User: The target is a DUF960 domain-containing protein from Bacillaceae: MTEKHKSRYMTKAINEELNVKLQMTLWQLMDILALKRKDKMDYLQVFDIIVSGSRLKIINKQEHPYMVEKFININGNTITKSITVWIIDDIDKQTMLFPSDY

The starting minibinder is: QKLKNSNLEVFELDGAEFLKTNDYIIVFFKFKNKEIVLPILFKNENGEPEFTLFYQEDDDDDDDDDELSDEEIKEAEKIGKKLLKKALKLQ

Co-folded model of the target and the binder:
Amino acid sequence: MTEKHKSRYMTKAINEELNVKLQMTLWQLMDILALKRKDKMDYLQVFDIIVSGSRLKIINKQEHPYMVEKFININGNTITKSITVWIIDDIDKQTMLFPSDY
Amino acid sequence: QKLKNSNLEVFELDGAEFLKTNDYIIVFFKFKNKEIVLPILFKNENGEPEFTLFYQEDDDDDDDDDELSDEEIKEAEKIGKKLLKKALKLQ
Repeated sequence: MTEKHKSRYMTKAINEELNVKLQMTLWQLMDILALKRKDKMDYLQVFDIIVSGSRLKIINKQEHPYMVEKFININGNTITKSITVWIIDDIDKQTMLFPSDY
Repeated sequence: QKLKNSNLEVFELDGAEFLKTNDYIIVFFKFKNKEIVLPILFKNENGEPEFTLFYQEDDDDDDDDDELSDEEIKEAEKIGKKLLKKALKLQ
């Protein structure tokens, strides 16, 4: 199966403040979630990224329908405080932003 | 700020599922009741390939006692890297 990605964007705050490795991790998770959920993907995807020792616990949530997925990321990275990132999944584009960007 | 557009390809090899874009390839496989997700980013900020690993529980029974050990993670990485190497060689 071959498909095109939607166009992917990020806010200035994401570009300046979220490291590139973690940005790519979240885009990879969007691809994984879209493959699993298909037409059940909600337009707002919430990622709570929780620091747990040398690992990250990434909790994805959507509301309509309510779905939660938990991922343990092994290749830890440079964040020292837990953060929340959103991806808004529009018809023809996806935008990564902090909640404060909204 | 816009990222480059990419194509997404899903395929299967040696019983494992793969998701490939222009920027990365991901293999999915089960290991010790976990769903392993092992992406390789083709070029990182230094122009080099970069591996990461995720896992999630296969069922609803999720507690702290079920975390993979460091040794189990190394084993899962080895399995996934072999699968990725085969997939990339055949591409």

All structures and binding effects here come from computation, not measurement.

Binder Glu9, in strand 1, grazes target Met1 and Thr2, while Leu41, in strand 4, rests on target Met24. Does E9K+L41R hurt binding?

Expert: No, it is predicted to help, and this mutant becomes the baseline. Both new residues keep the same neighbours, and binder Glu50 loses its salt bridge to target Lys21, so the contacts don't explain the gain.

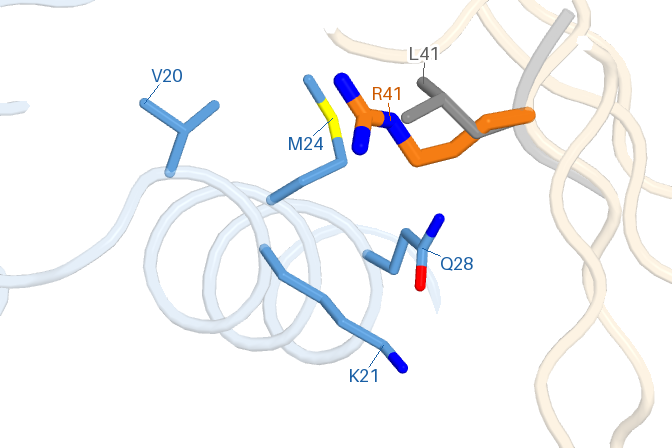
L41R near target Val20, Lys21, Met24 and Gln28, with the old side chain gray, the new orange and target residues blue. Throughout, dashed lines are the polar contacts of just the one model drawn; the text counts only contacts that most of the models share.

User: Binder Phe54, in strand 5, touches target Leu29, Phe71 and Asn73; helical Glu77 skims target Asn75. Would F54D+E77P help or hurt?

Expert: Hurt, severely, with no reliable pose predicted. Aspartate probably puts charge into a largely hydrophobic patch, and proline may break the helix.

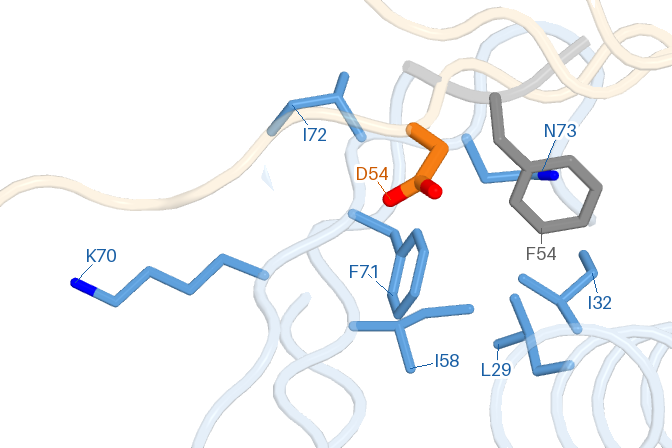
F54D laid onto the earlier pose, near target Leu29, Phe71 and Asn73.

User: In binder strand 3, Phe28 contacts target Ile32, while Phe29 has no steady partner. Can F28L+F29L be regarded as beneficial?

Expert: No, it is predicted to be very detrimental. Binder Leu28 still meets target Ile32 and position 29 stays uninvolved, so the smaller side chains may instead weaken the binder's own packing.

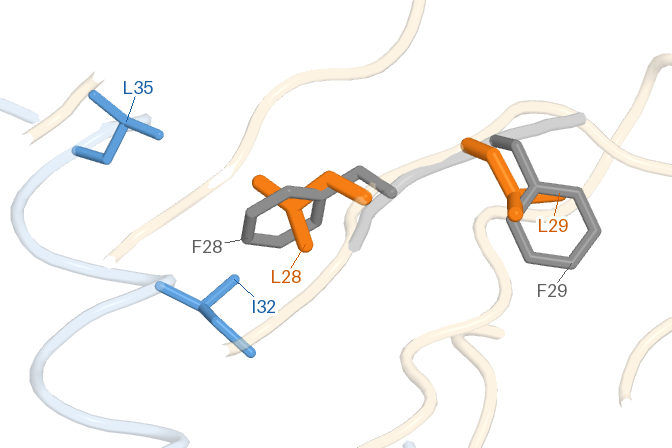
F28L+F29L with target Ile32 and Leu35.

User: In a binder loop, Glu57 pairs backbones with target Lys70 and touches Ile72; binder Leu68's backbone hydrogen-bonds to target Arg55. Is E57L+L68E harmful or helpful?

Expert: Very harmful, as modelled. Binder Leu57 keeps both partners, but Glu68 loses the bond to target Arg55, possibly loosening the loop.

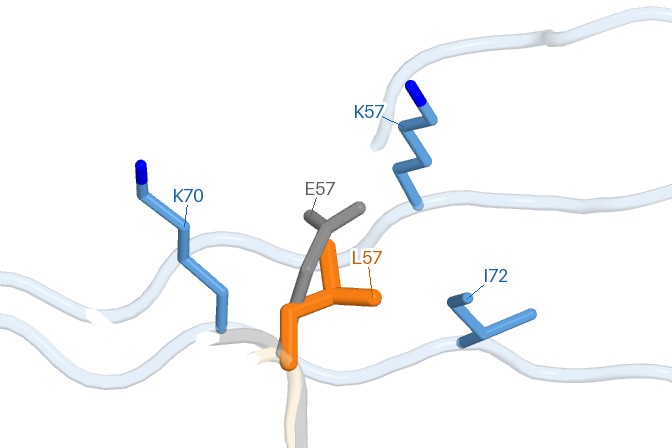
E57L beside target Lys57, Lys70 and Ile72.

User: Binder Leu8, in strand 1, pairs backbones with target Glu3 and touches His5 and Asp31. Binder Leu19, in strand 2, shares that aspartate. How would you classify L8F+L19P?

Expert: Strongly affinity-reducing, by prediction. Both new residues reach target Leu35, but backbone bonds to target Glu3 and Met10 disappear. Proline may disrupt the sheet, and phenylalanine may be too bulky.

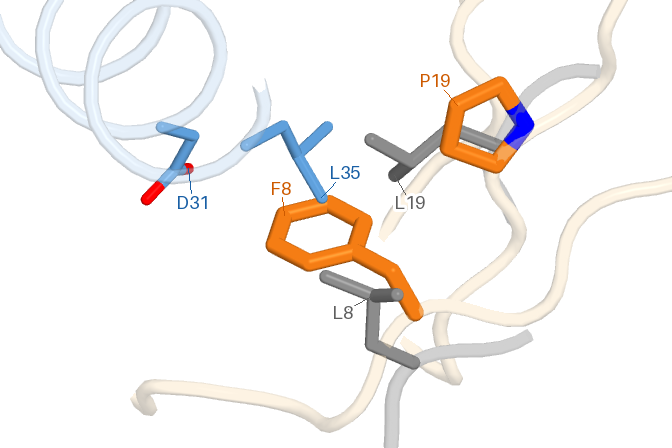
L8F+L19P near target Asp31 and Leu35, with the old binder laid onto the new pose.

User: Binder Phe54 lies against target Leu29, Phe71 and Asn73, and binder Leu68 bonds to target Arg55. Any binding benefit from F54W+L68F?

Expert: None; it is a predicted liability. Tryptophan touches more residues but leaves target Leu29, and phenylalanine trades target Arg55 for Ile74. Binder Asp70 also loses its salt bridge to that arginine, so lost polar bonds may outweigh added packing.

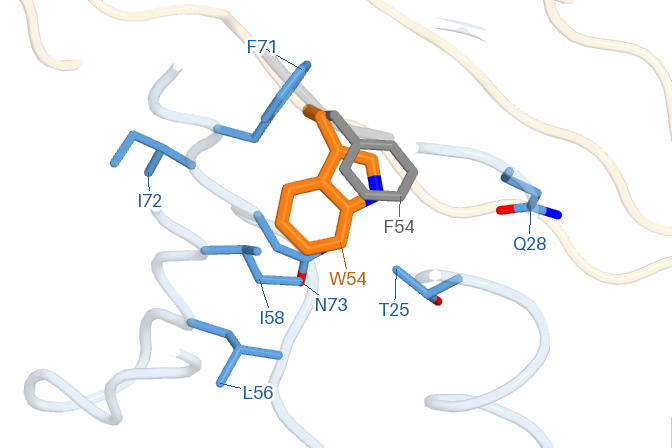
F54W among target Thr25, Leu56, Ile58 and Phe71.

User: Binder Asn7, in strand 1, brushes target Thr2, Glu3 and Lys4; binder loop residue Glu45 contacts target Val20. Does N7L+E45D hurt binding?

Expert: Yes, predicted binding falls sharply. Neither new residue holds a contact, the pose shifts, and backbone bonds to target Arg8 and Met10 vanish. Aspartate may be too short to reach target Val20.

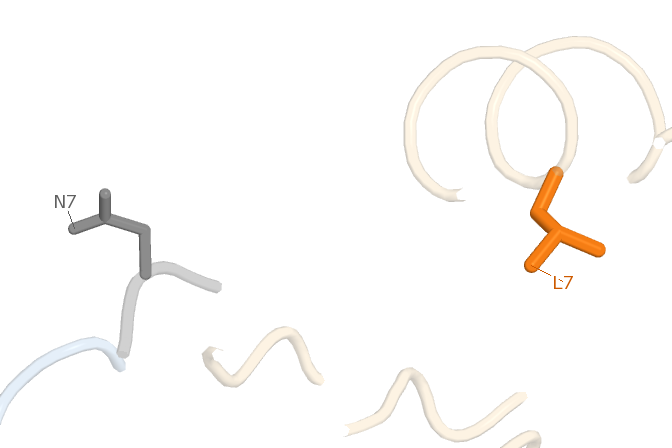
N7L, with the old binder laid onto the new pose.

User: In a binder loop, Glu50 leans on target Lys21 and Phe51's backbone bonds to target Asn75. Would E50K+F51L help or hurt?

Expert: Hurt, badly, in the prediction. Both positions disengage, and other contacts with target His5, Val20 and Met24 go. Repulsion between the new lysine and target Lys21 may contribute.

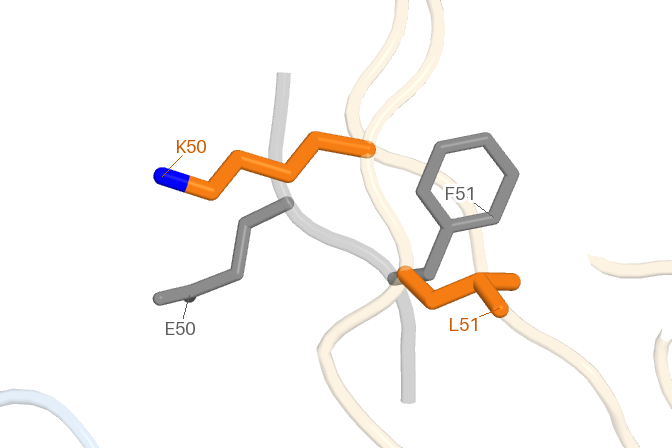
E50K+F51L, with the old binder laid onto the new pose.

User: Binder Glu17, in strand 2, grazes target Leu35; Ile26, in strand 3, meets target Gln28 and Ile32. Can E17Q+I26V be considered beneficial?

Expert: No, it is modelled as detrimental. Glutamine stays marginal while valine loses both contacts, suggesting it is too short to reach the target helix.

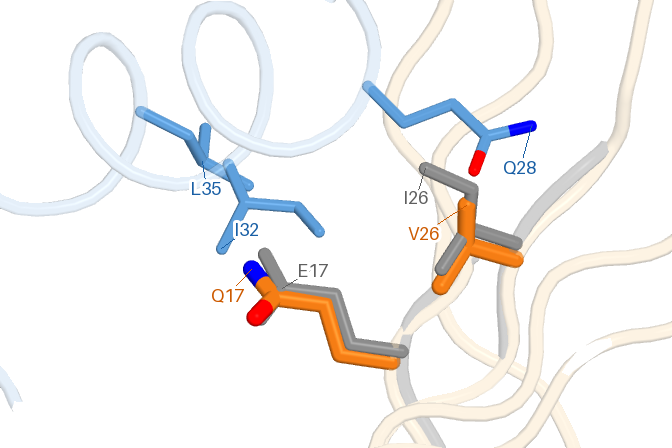
E17Q+I26V with target Gln28, Ile32 and Leu35.

User: Binder Val10, in strand 1, touches target Met1 and Leu35, pairing backbones with the former. Binder Pro39, in strand 4, contacts target Gln28. Is V10L+P39I harmful or helpful?

Expert: Very harmful, by prediction. Isoleucine retains target Gln28, but leucine keeps only the backbone bond, and binder Leu3 leaves target Tyr9 and Met10. The larger side chains may displace the binder's N-terminal segment.

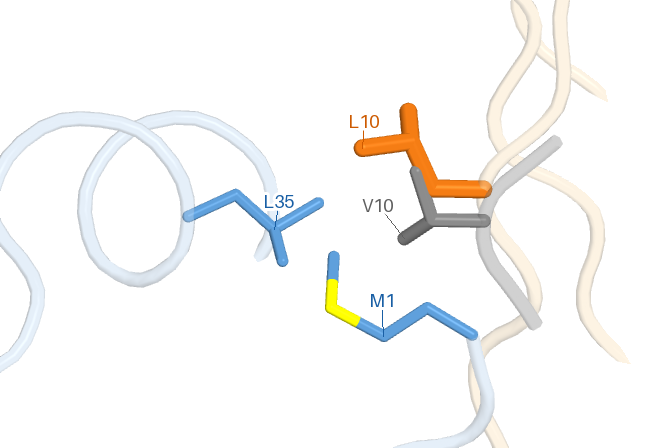
V10L beside target Met1 and Leu35.

User: Binder Glu17 skims target Leu35, and binder Glu45 touches target Val20. Any benefit from E17W+E45L?

Expert: None; it is a large predicted liability. Neither replacement finds a steady partner, and binder Ser6 detaches from target His5. These hydrophobic side chains seem to have no pocket to fill.

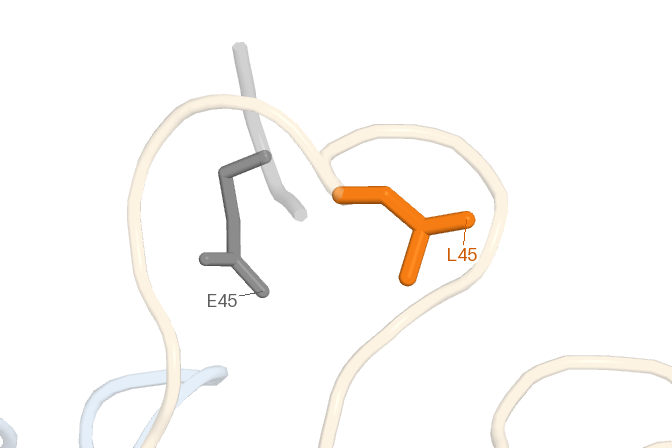
E45L, with the old binder laid onto the new pose.

User: Lys2, in the binder's N-terminal loop, lies against target Tyr9, and binder Arg41 against target Met24. Does K2I+R41K hurt binding?

Expert: Yes, greatly, as computed. Binder Lys41 retains its partner, but Ile2 only brushes target Arg8, and backbone bonds to target Arg8 and Met10 break. Branched isoleucine may fit this stretch poorly.

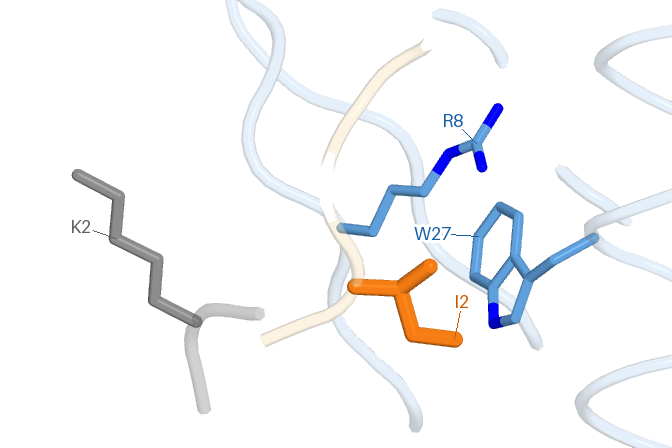
K2I near target Arg8 and Trp27, with the old binder laid onto the new pose.

User: Binder loop residue Asn5 hydrogen-bonds to target Ser7. Binder Gln56, in strand 5, bonds to target Glu69 and touches Phe71. Would N5K+Q56R help or hurt?

Expert: Neither, really, in the prediction, so the baseline stays. Lysine loses the serine bond. Arginine keeps target Phe71 and forms a salt bridge with Glu69, but nearby target Lys36 may repel it, offsetting the gain.

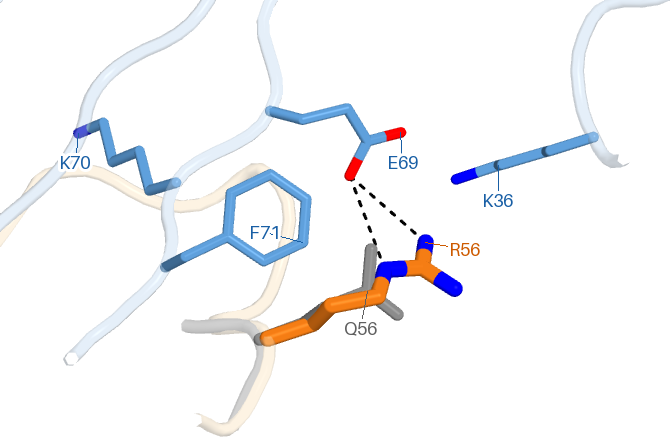
Q56R among target Lys36, Glu69 and Phe71.

User: Binder Val37, in strand 4, scarcely reaches target Ile32, while binder Gln56 meets target Glu69 and Phe71. Can V37I+Q56V be regarded as beneficial?

Expert: Yes, it is predicted to be beneficial, and both replacements join the baseline. Isoleucine settles against target Ile32 and Phe71; valine keeps that ring but drops the Glu69 bond. Binder Glu35 gains a salt bridge to target Lys36, and binder Tyr55 a hydrogen bond to target Arg55. Snugger hydrophobic packing may help, though neither replacement can be credited alone.

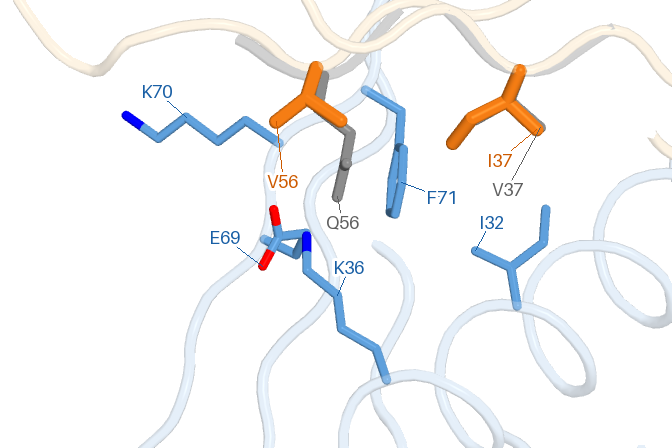
V37I+Q56V near target Ile32, Lys36, Glu69 and Phe71.

User: Binder Val10 touches target Leu35; binder loop residue Thr52 lightly meets target Lys21, Gln28 and Asn73 through Asn75. Is V10P+T52F harmful or helpful?

Expert: Very harmful, with no dependable pose predicted. Proline may distort strand 1, and phenylalanine may crowd the interface.

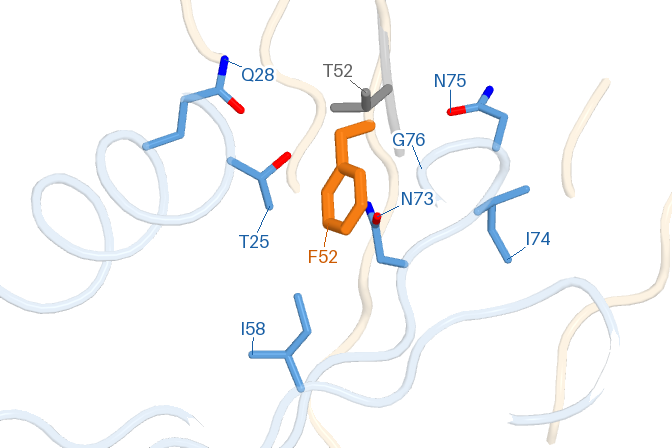
T52F laid onto the earlier pose, near target Thr25, Gln28 and Asn73.

User: Binder loop residue Ser6 touches and pairs backbones with target His5; binder Ile37 contacts target Ile32 and Phe71. How would you classify S6N+I37R?

Expert: Neutral for predicted affinity, leaving the baseline unchanged. Asparagine preserves the histidine contacts. Arginine leaves target Phe71, and the salt bridge to target Lys36 goes, but arginine's long stem may adequately cover target Ile32, which it still touches.

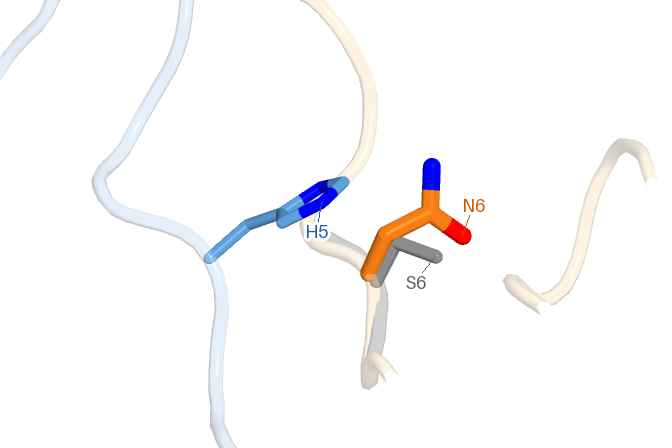
S6N beside target His5.

User: Binder Leu8 meets target Glu3, His5 and Asp31, while binder Thr52 makes only glancing contacts. Any benefit from L8T+T52A?

Expert: None; it is a major predicted liability. Threonine keeps the backbone bond but swaps packing for a hydrogen bond to target His5, and alanine merely grazes target Asn75. Together with the phenylalanine mutant, this suggests leucine's shape suits position 8, though neither mutant isolates it.

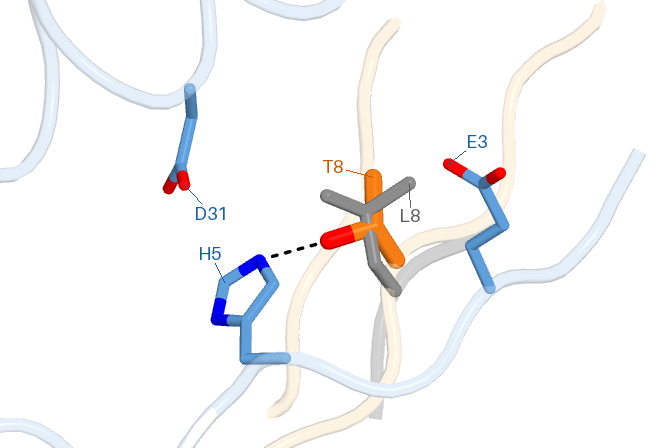
L8T with target Glu3, His5 and Asp31.

User: Binder Glu45 touches target Val20. Binder Leu53, in strand 5, bonds through its backbone to target Asn73 and Ile74, resting against the latter. Does E45K+L53W hurt binding?

Expert: Yes, the predicted loss is large. Lysine disengages, and tryptophan loses both backbone bonds, although binder Phe54 gains contacts. The bulky ring may pry the paired strands apart.

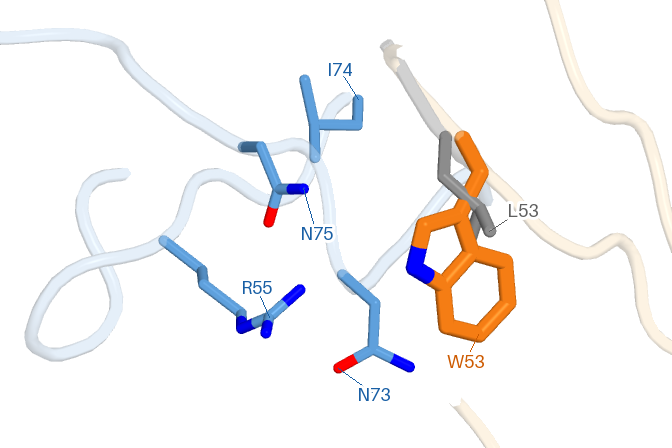
L53W near target Arg55, Asn73, Ile74 and Asn75.

User: Which design is best overall?

Expert: The baseline carrying E9K+V37I+L41R+Q56V, which is predicted to bind far better than the start and has a confidently modelled interface: QKLKNSNLKVFELDGAEFLKTNDYIIVFFKFKNKEIILPIRFKNENGEPEFTLFYVEDDDDDDDDDELSDEEIKEAEKIGKKLLKKALKLQ

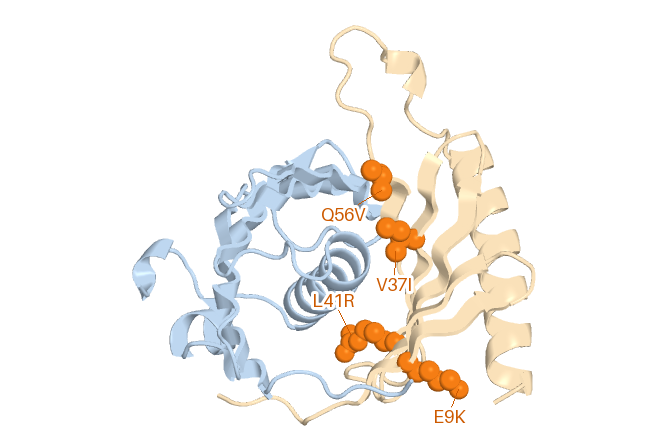
The final complex, with the target pale blue, the binder pale orange and replaced side chains as orange spheres.

User: What does this target want from a binder?

Expert: The predictions favor backbone pairing along two edges. Binder Gln1, Leu3, Ser6 and Leu8 follow the target's N-terminal stretch, while binder Leu53, Tyr55 and Glu57 pair with target Ile74, Ile72 and Lys70.

Between those edges, they favor well-fitted hydrophobic side chains against the target helix and Phe71: on the binder, leucine at 8 and 19, valine at 10 and 56, isoleucine at 26 and 37, and phenylalanine at 28 and 54. Position 37 also appears to tolerate arginine. Around the rim, they favor binder Arg41 by target Met24, and acidic residues at binder positions 35, 45, 50 and 70, facing target Lys36, Val20, Lys21 and Arg55 respectively.

Because replacements come in pairs, individual preferences remain inferences. The predictions disfavor new prolines in strands or the helix, charge at 54, smaller side chains at 26 and 28, added bulk at 52 through 54, and anything that loosens either paired edge.